Biochemist: Our target is a MOSC domain-containing protein from Campylobacterota, and the binder is a 75-residue minibinder. Everything here is modelled, the structures included: each effect on binding we mention comes from a computed interface score, and nobody has measured it at the bench. These are the two starting sequences.

Target: MSIKARVLSLFISVNDENKRVQKEKLELDVNGVVDDKFYAKNPNRLILITSTDAYSMAKDSGIELEYGSLGENILIDNNINDLTIGSQFKIGDLVFEITQNCTLCKGLSNIDPKLPDILKYDRGIFAKAVGNGLVKTDDSVII

Starting design: NDKDLIEEFLYYLKAEDLDDAVIDQMYDLAQKVKNEKLRDYMLNIASDFAYGDLKKPSDEEVEEFRKEMFKLAKQ

Folding the sequences together gives this model.
């Protein structure tokens, strides 16, 4: 197993407008991110993990985004989007399992009409936690 | 039964405003569905609206959702 990435930032969504709240740590269990709007709602879409590659791709197209704007719970500094559904990996001591690719981009047009095409395959991945634990800023992503 | 849950889900899908309270009802209904593929499809619809990735659907879009849900319910 090797370190693939590090956690840069952590977020939850609150309220109807999906207001982004940055966190220094996330409490996670098999139902997702505690206090997140999406907790326990859809077993295949509990935790969204996005890499800085998505933000760099937007920036290369002239679109400057603040971290958290893509809806991620966990922002990592290197891409893991090539992991297949059902693959397991660790963040810190907590095991995760890939549940779906994140291919939903239509709402991104509210930010910029070019974003859906730019990020069609690169917005991120959905995962579930296998067990209870914490994820903190600077934790290692281990594959 | 799952078909009754589909009809109730569609009622909320047609709501004037798809706010979090309406979307939570859609999640609750979908979570009761016994057919796994139908449940996952309905949960993904609710999530698409909750993320803001889908807007209030047209009558045509609602009919497309209805057709797919009833197709899945027969499996």
């Amino acid at each position: 197993m090797s370190i693939k990435a590090r956690v840069l930032s952590l977020f939850i969504s609150v309220n109807d407008e999906n207001k982004r709240v940055q966190k220094e740590k996330l409490e996670l269990d098999v139902n997702g991110v505690v206090d997140d709007k999406f907790y326990a709602k859809n077993p295949n879409r509990l935790i969204l993990i996005t890499s800085t590659d998505a933000y760099s791709m937007a920036k290369d197209s002239g679109i400057e985004l603040e971290y958290g704007s893509l809806g991620e719970n966990i922002l990592i500094d290197n891409n893991i989007n090539d992991l297949t559904i059902g693959s397991q990996f660790k963040i810190g001591d907590l095991v995760f399992e890939i549940t779906q690719n994140c291919t939903l981009c239509k709402g991104l047009s509210n930010i910029d009409p070019k974003l859906p095409d730019i990020l069609k395959y690169d917005r991120g991945i959905f995962a579930k936690a296998v067990g209870n634990g914490l994820v903190k800023t600077d934790d290692s992503v281990i594959i | 039964n799952d078909k009754d849950l589909i009809e109730e889900f569609l009622y909320y899908l047609k709501a004037e405003d798809l706010d979090d309270a309406v979307i939570d009802q859609m999640y609750d209904l979908a979570q009761k569905v016994k057919n796994e593929k139908l449940r996952d499809y309905m949960l993904n619809i609710a999530s698409d609206f909750a993320y803001g990735d889908l807007k209030k659907p047209s009558d045509e879009e609602v009919e497309e959702f209805r057709k797919e849900m009833f197709k899945l319910a027969k499996q």

Biochemist: How does the starting design sit?

Structural biologist: Its helices 2 and 3, plus the loop after helix 3, cover a patch rich in lysine, arginine and asparagine. On helix 2, the binder's D20 forms a salt bridge with the target's K37 and H-bonds with D16, D24 pairs with K41, Y27 lies over K41, and Q31 H-bonds to the backbone of A40 and K41. On helix 3, L43, N44 and S47 meet the target's N42 and R45, D48 pairs with R45, and A50 and Y51 sit against F38. In the loop, D53 forms a salt bridge with R123. This design is the first reference.

Biochemist: Take the mutant with D20N on helix 2 and A50L on helix 3. How does it fare?

Structural biologist: It is predicted to impair binding severely, so the reference stays. D20 had its salt bridge to the target's K37 and its H-bonds with D16; N20 holds no steady contact. A50 made backbone H-bonds to N18 and K37; L50 loses both, though it still lies against F38 and now K37. Leucine's extra bulk may disturb that close backbone approach, but the two changes came together, so neither can be blamed alone.

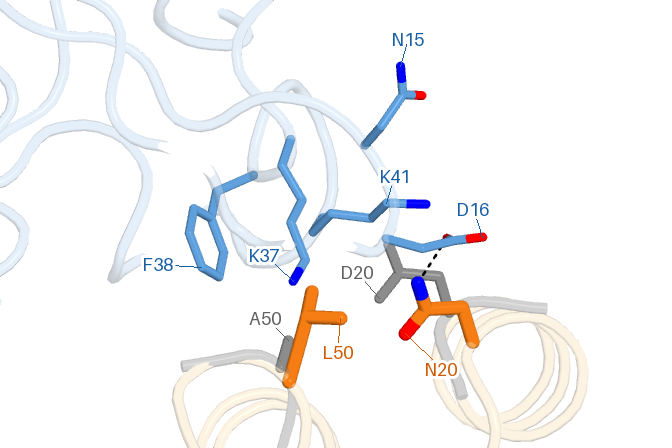
The changes D20N and A50L, with the old side chains in gray, the new ones in orange and the target's N15, D16, K37, F38 and K41 in blue. These views use one predicted model apiece and draw its polar contacts as dashes; a bond that most other predictions lack is treated as absent in the text.

Biochemist: Next, two neighbors in the loop after helix 3: L54M and K55G.

Structural biologist: This mutant is superior by the score and becomes the reference. The contacts don't say why. L54 only grazed the target's K106, and M54 does little more, brushing K106 and G107. K55 had a marginal touch on N110, which G55 gives up. Nearby, the binder's D53 even loses its contact with L104 and its H-bond to the backbone of G107.

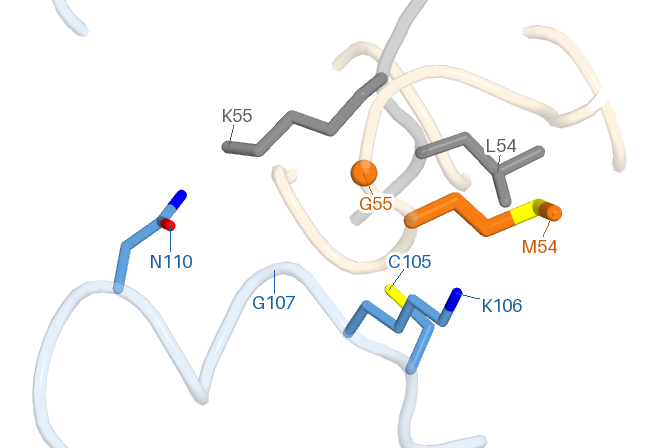
The changes L54M and K55G, with the target's C105, K106, G107 and N110.

Biochemist: Now a single change on helix 3, L43Y. What does the larger aromatic ring do?

Structural biologist: It is expected to hurt binding. L43 rests on the target's N42 and makes a backbone H-bond to it. Y43 keeps both contacts and adds P43 of the target. Elsewhere, S47 gains an H-bond to R45, but Q31 loses its H-bonds to the backbone of A40 and K41. The likely reason is size: the bulky ring seems to cost the neighboring helix more than it earns. The reference holds.

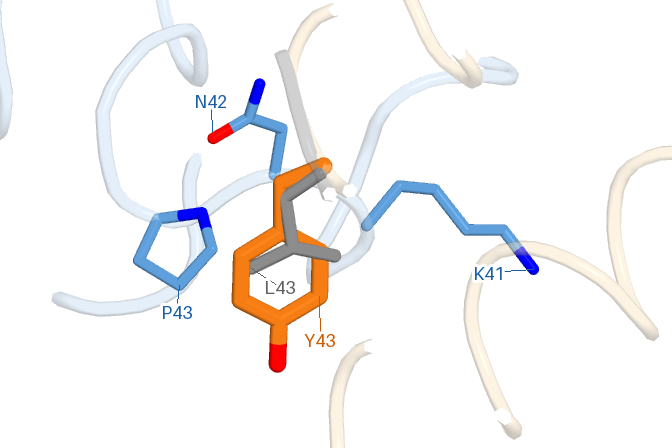
The change L43Y, with the target's K41, N42 and P43.

Biochemist: What about position 43 with a polar residue, L43N, combined with Y27E on helix 2?

Structural biologist: That pair is computed to be strongly unfavorable, and we keep the reference. Y27 lay across the target's K41, and L43 covered N42. The mutant's predicted placement is too uncertain for its new contacts to be read. Glutamate could in principle pair with a lysine, so charge alone doesn't explain the result, and the two changes can't be separated.

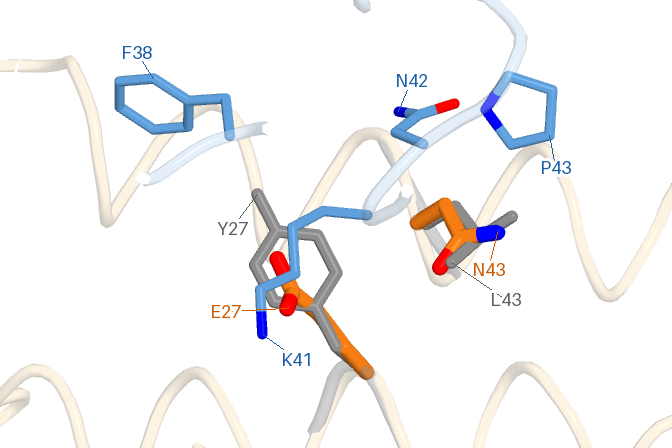
The changes Y27E and L43N, with the mutant laid onto the earlier design's pose beside the target's F38, K41, N42 and P43.

Biochemist: Then consider two polar positions on helix 3, N44H and S47A.

Structural biologist: Predicted to be very harmful, so nothing carries forward. In the reference, N44 H-bonds to the target's N42, R45 and Q100, and S47 H-bonds to N42. No dependable pose emerges for the mutant. Alanine cannot make a side-chain H-bond, so S47A probably removes something useful, but how much of the damage belongs to N44H is unknown.

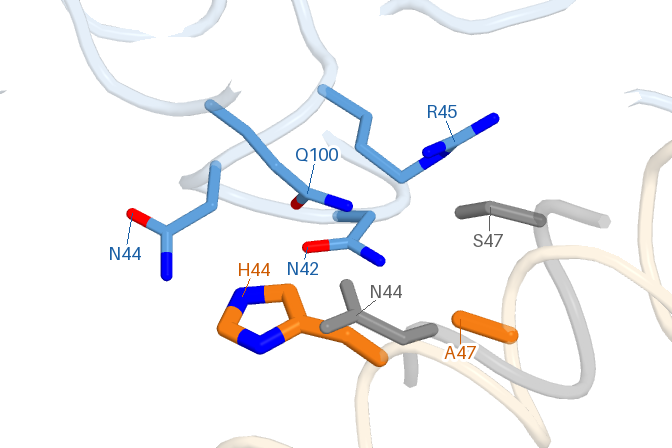
The changes N44H and S47A, with the target's N42, N44, R45 and Q100.

Biochemist: Y51 lies against two of the target's phenylalanines. What happens with Y51A?

Structural biologist: Binding is predicted to improve, and A51 joins the reference. Y51 touched the target's F38 and F126. A51 gives up F126 but stays against F38 and gains a backbone H-bond to N18. As this is a single change, the effect is its own. My inference is that a small side chain lets the helix backbone come close enough to reach N18.

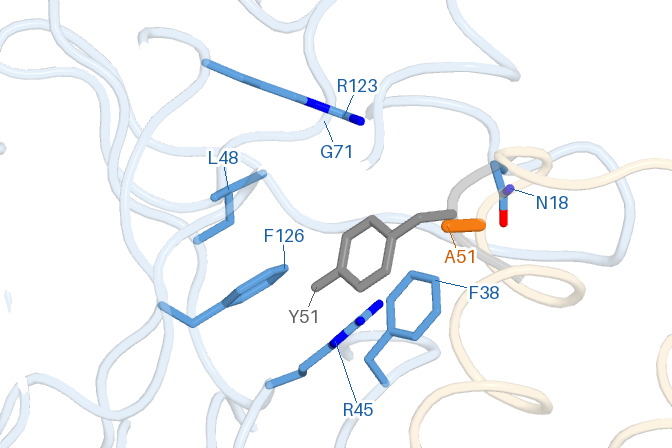
The change Y51A, with the target's N18, F38, R45, L48, G71, R123 and F126.

Biochemist: Back to helix 2, with D20F, paired with L43M on helix 3?

Structural biologist: This one is inferior by the score. D20 balances a salt bridge to the target's K37 against an uncomfortable closeness to D16, which is also negative. F20 escapes that clash of like charges and lies over K37 and K41, but it can't form a salt bridge. M43 keeps L43's contacts with N42 and adds P43. Meanwhile Q31 loses its H-bond to K41's backbone, and A51 leaves F38. Losing the negative charge beside K37 is a plausible cause, though L43M may contribute.

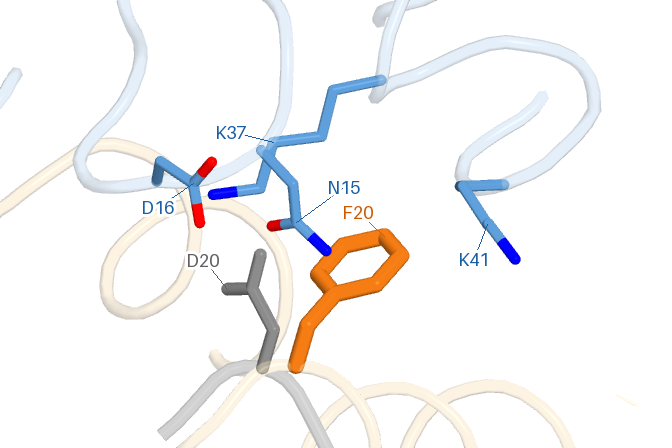
The change D20F, with the target's N15, D16, K37 and K41.

Biochemist: Suppose L43M comes instead with M54Q in the loop.

Structural biologist: It is expected to hurt, and the reference is unchanged. M43 preserves L43's backbone H-bond to the target's N42 and its contact there. M54 had no steady partner, and Q54 merely skims G107. The one recorded loss is Q31's H-bond to the backbone of K41. That may matter, but the contacts don't show which change is responsible.

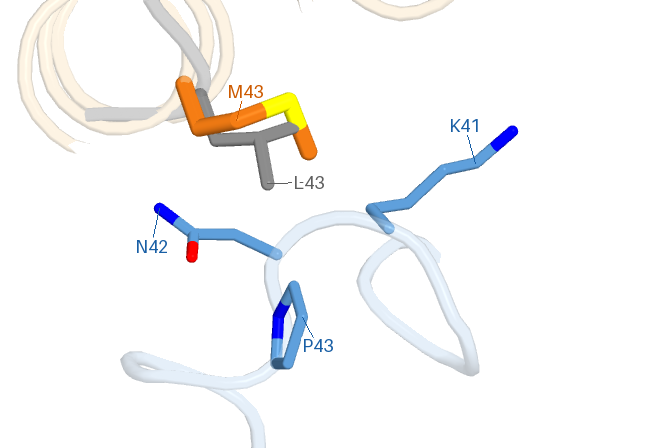
The change L43M, with the target's K41, N42 and P43.

Biochemist: D20N again, this time with L43I.

Structural biologist: The mutant is computed to be highly unfavorable. Here N20 does engage: it H-bonds to the target's D16 and K37, makes a backbone H-bond to D16 and stays against it. What it lacks is the charge for D20's salt bridge with K37. I43 still covers N42 but loses the backbone H-bond. Q31 also drops K41's backbone, and the binder's D40 loses an H-bond to the target's N44. Neutralizing D20 probably weakens the pairing with K37, but L43I shares the suspicion.

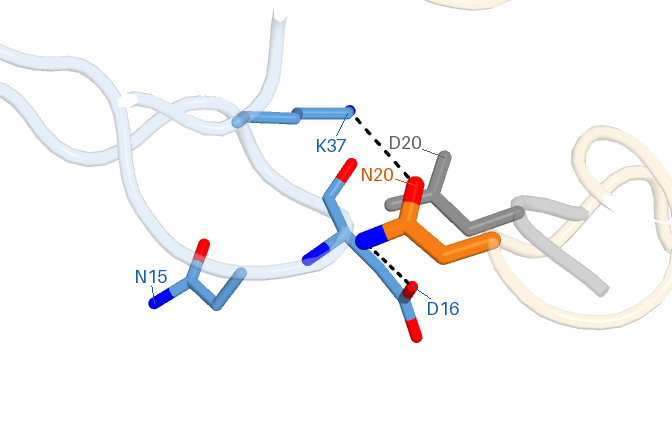
The change D20N, with the target's N15, D16 and K37.

Biochemist: What if helix 3 takes two charged residues, N44D and A50R?

Structural biologist: By the score it is inferior by a wide margin. D44 H-bonds to the target's N42 and Q100 and still touches R45. R50 gains plenty: a salt bridge with D36, H-bonds to N73 and the backbone of R45, contact with F38 and F126, and a backbone H-bond to S13. Yet the whole binder shifts. A50's backbone H-bonds to N18 and K37 disappear, as do A51's to N18, D20's contact with D16 and Q31's H-bond to K41's backbone. Arginine is far larger than alanine, so the binder probably has to move to fit it. N44D's share is unclear.

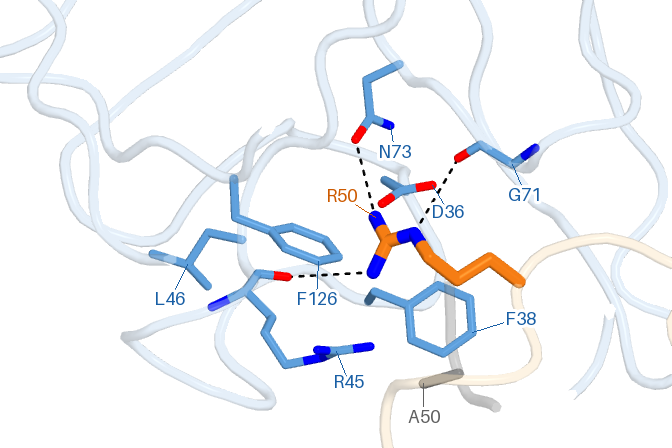
The change A50R, with the old binder laid onto the new pose beside the target's D36, F38, R45, L46, G71, N73 and F126.

Biochemist: And D24L on helix 2 with S47A on helix 3?

Structural biologist: Predicted to be badly harmful; the reference remains. D24 forms a salt bridge with the target's K41, and S47 H-bonds to N42. The model gives no reliable placement for the mutant. Neither leucine nor alanine can replace those polar interactions, which likely explains some of the loss, without telling us how it divides.

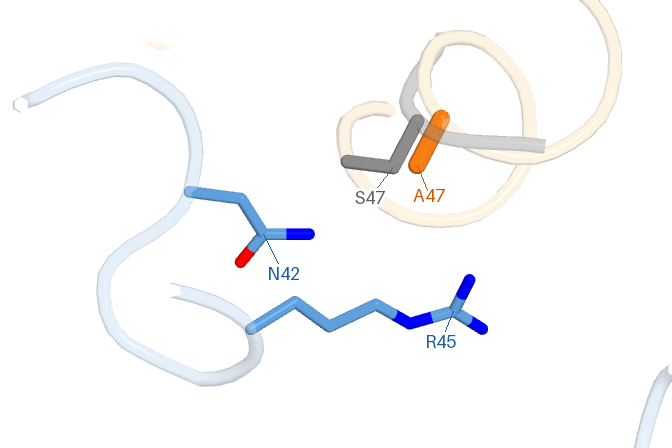
The change S47A, with the mutant laid onto the earlier design's pose beside the target's N42 and R45.

Biochemist: Try an acid at 51, A51D, along with Y27M.

Structural biologist: Binding is predicted to suffer greatly. M27 still lies against the target's K41, as Y27 did. D51 keeps the backbone H-bond to N18, leaves F38 for L104, and forms a salt bridge with R123. But D53 loses its own salt bridge with R123 and its backbone pairing with G107, and A50 loses its backbone H-bond to K37. The new acid seems to take over a partner that D53 already served. Y27M may add to the harm.

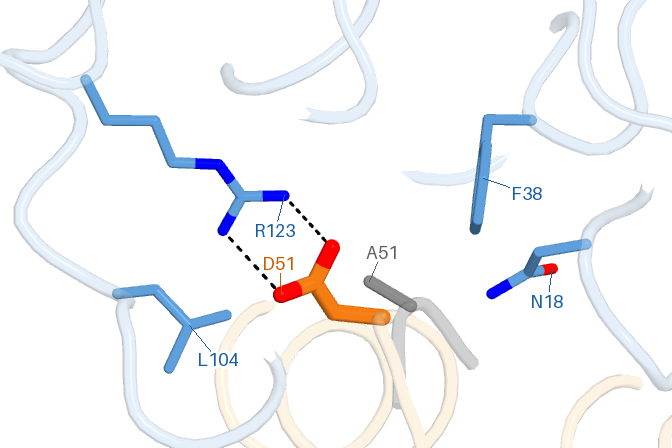
The change A51D, with the target's N18, F38, L104 and R123.

Biochemist: Now a gentler swap at the same site, A51S alone.

Structural biologist: It is predicted to be harmless, with the score about level, so A51 stays. S51 keeps the backbone H-bond to the target's N18 and the contact with F38. Serine is nearly as small as alanine, which probably explains why so little changes.

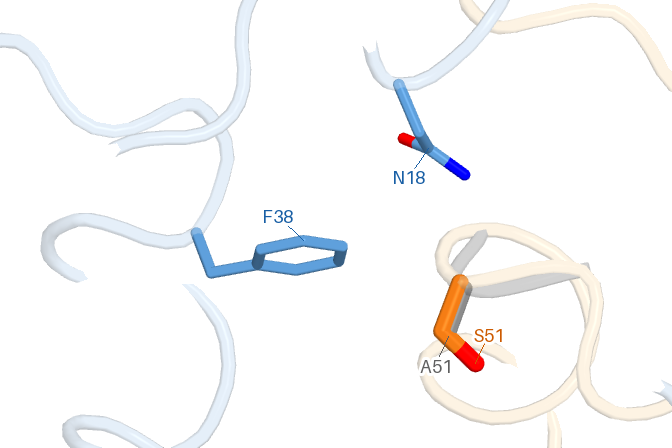
The change A51S, with the target's N18 and F38.

Biochemist: Y27Q on helix 2 and D48W on helix 3?

Structural biologist: Together they are expected to hurt badly. Y27 lies on the target's K41, and D48 holds a salt bridge with R45. The mutant has no pose firm enough to interpret. Tryptophan carries no negative charge for R45, a likely part of the problem, but Y27Q could be another part.

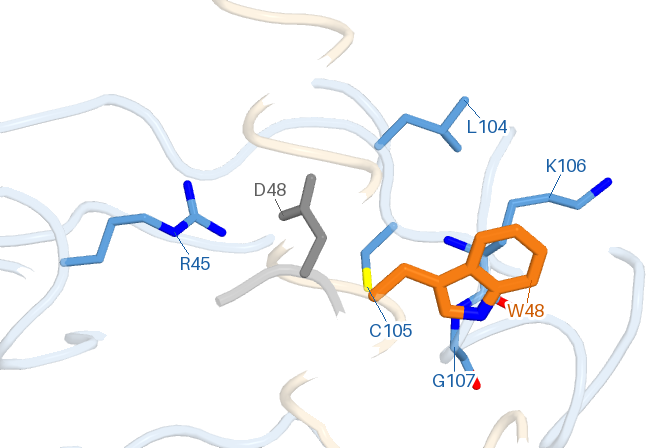
The change D48W, with the target's R45, L104, C105, K106 and G107.

Biochemist: Two positions away from the interface: D17K, in the loop before helix 2, and F49L, on helix 3.

Structural biologist: The mutant is predicted to be helpful, and K17 and L49 enter the reference. Neither position has a steady contact with the target before or after, so the contacts offer no explanation. Nor can we tell which change matters.

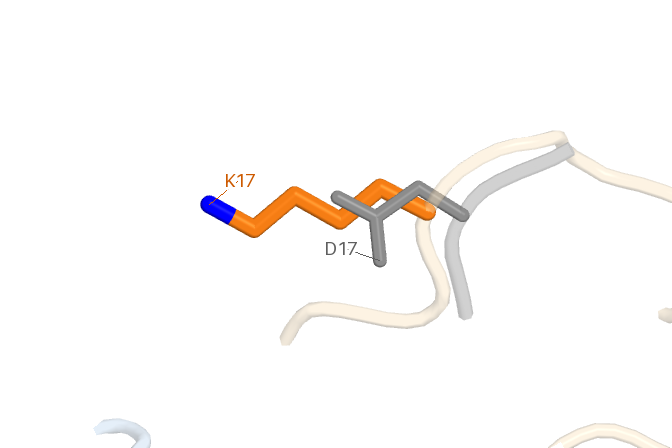
The change D17K, with no target residue close enough to be drawn.

Biochemist: With that background, what about A51Y and, on helix 1, E8D?

Structural biologist: It is computed to be very unfavorable. Y51 keeps A51's backbone H-bond to the target's N18 and its place against F38, and adds L104 and F126. E8 and D8 both lack steady contacts. More contact does not bring a better score here; the tyrosine's bulk is probably a poor fit, though E8D came with it.

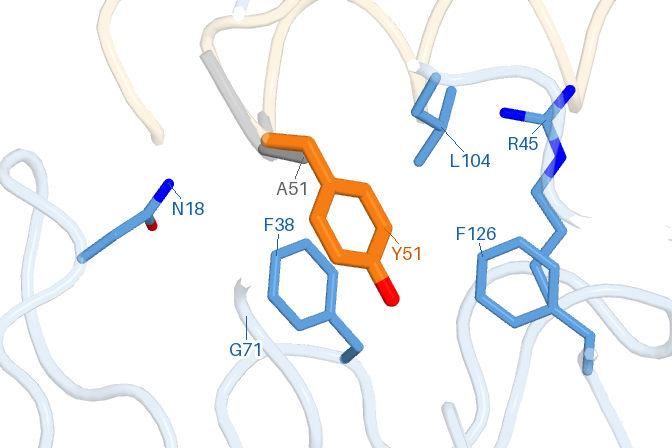
The change A51Y, with the target's N18, F38, R45, G71, L104 and F126.

Biochemist: And A51Y with G55K, which restores the starting residues at both positions?

Structural biologist: Far inferior by the score, so the reference stands. Y51 again keeps N18 and F38 and adds the target's F126, while K55 returns to a faint touch on N110. The bulk at 51 is again a reasonable suspect, but the return of K55 can't be excluded.

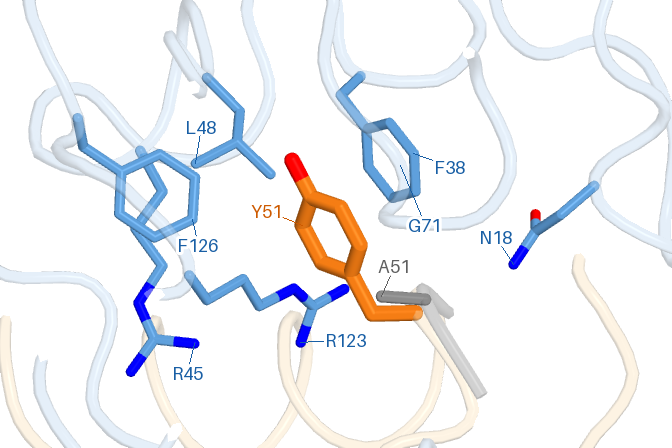
The change A51Y, with the target's N18, F38, R45, L48, G71, R123 and F126.

Biochemist: So which design finishes best?

Structural biologist: The one carrying D17K, F49L, Y51A, L54M and K55G. It is predicted to bind far better than the starting design. Helix 2 keeps its original contacts, A51 adds its backbone H-bond to N18, and E61 on helix 4 now forms a salt bridge with the target's K106.

Final design: NDKDLIEEFLYYLKAEKLDDAVIDQMYDLAQKVKNEKLRDYMLNIASDLAAGDMGKPSDEEVEEFRKEMFKLAKQ

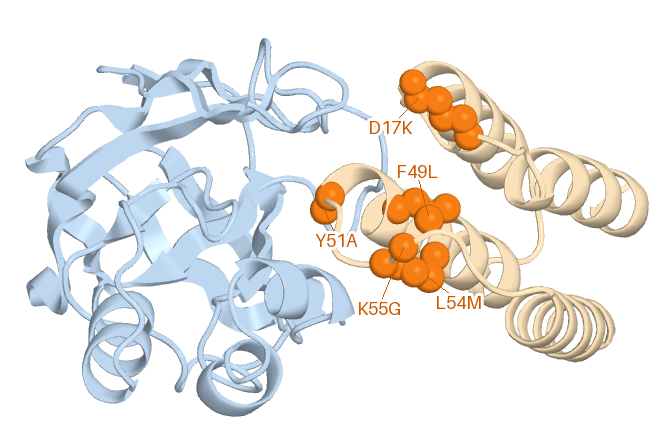
The whole final complex, with the target in pale blue, the binder in pale orange and the side chains that differ from the start as orange spheres.

Biochemist: What, then, does this target want from a binder?

Structural biologist: The predictions favor acids facing its basic residues: D20 for K37, D24 for K41, D48 for R45 and D53 for R123. Every replacement tried at 20, 24 or 48 scored worse, though always with a partner change. They also favor small polar residues near N42 and R45, namely N44 and S47, and Y27 over K41, with the same caveat.

Biochemist: And the less polar positions?

Structural biologist: Keep leucine at 43. Tyrosine there is predicted to hurt by itself, and methionine, isoleucine and asparagine all appear in losing pairs. Keep 50 and 51 small, so the backbone can stay near N18 and K37. At 51, alanine is predicted to beat tyrosine and serine to match it; at 50, leucine and arginine appear only in losing pairs. Avoid bulk there, even when it promises more contacts, and avoid an extra acid at 51 competing for R123. The gains from the 54 and 55 pair and the 17 and 49 pair are worth keeping, but their cause remains open.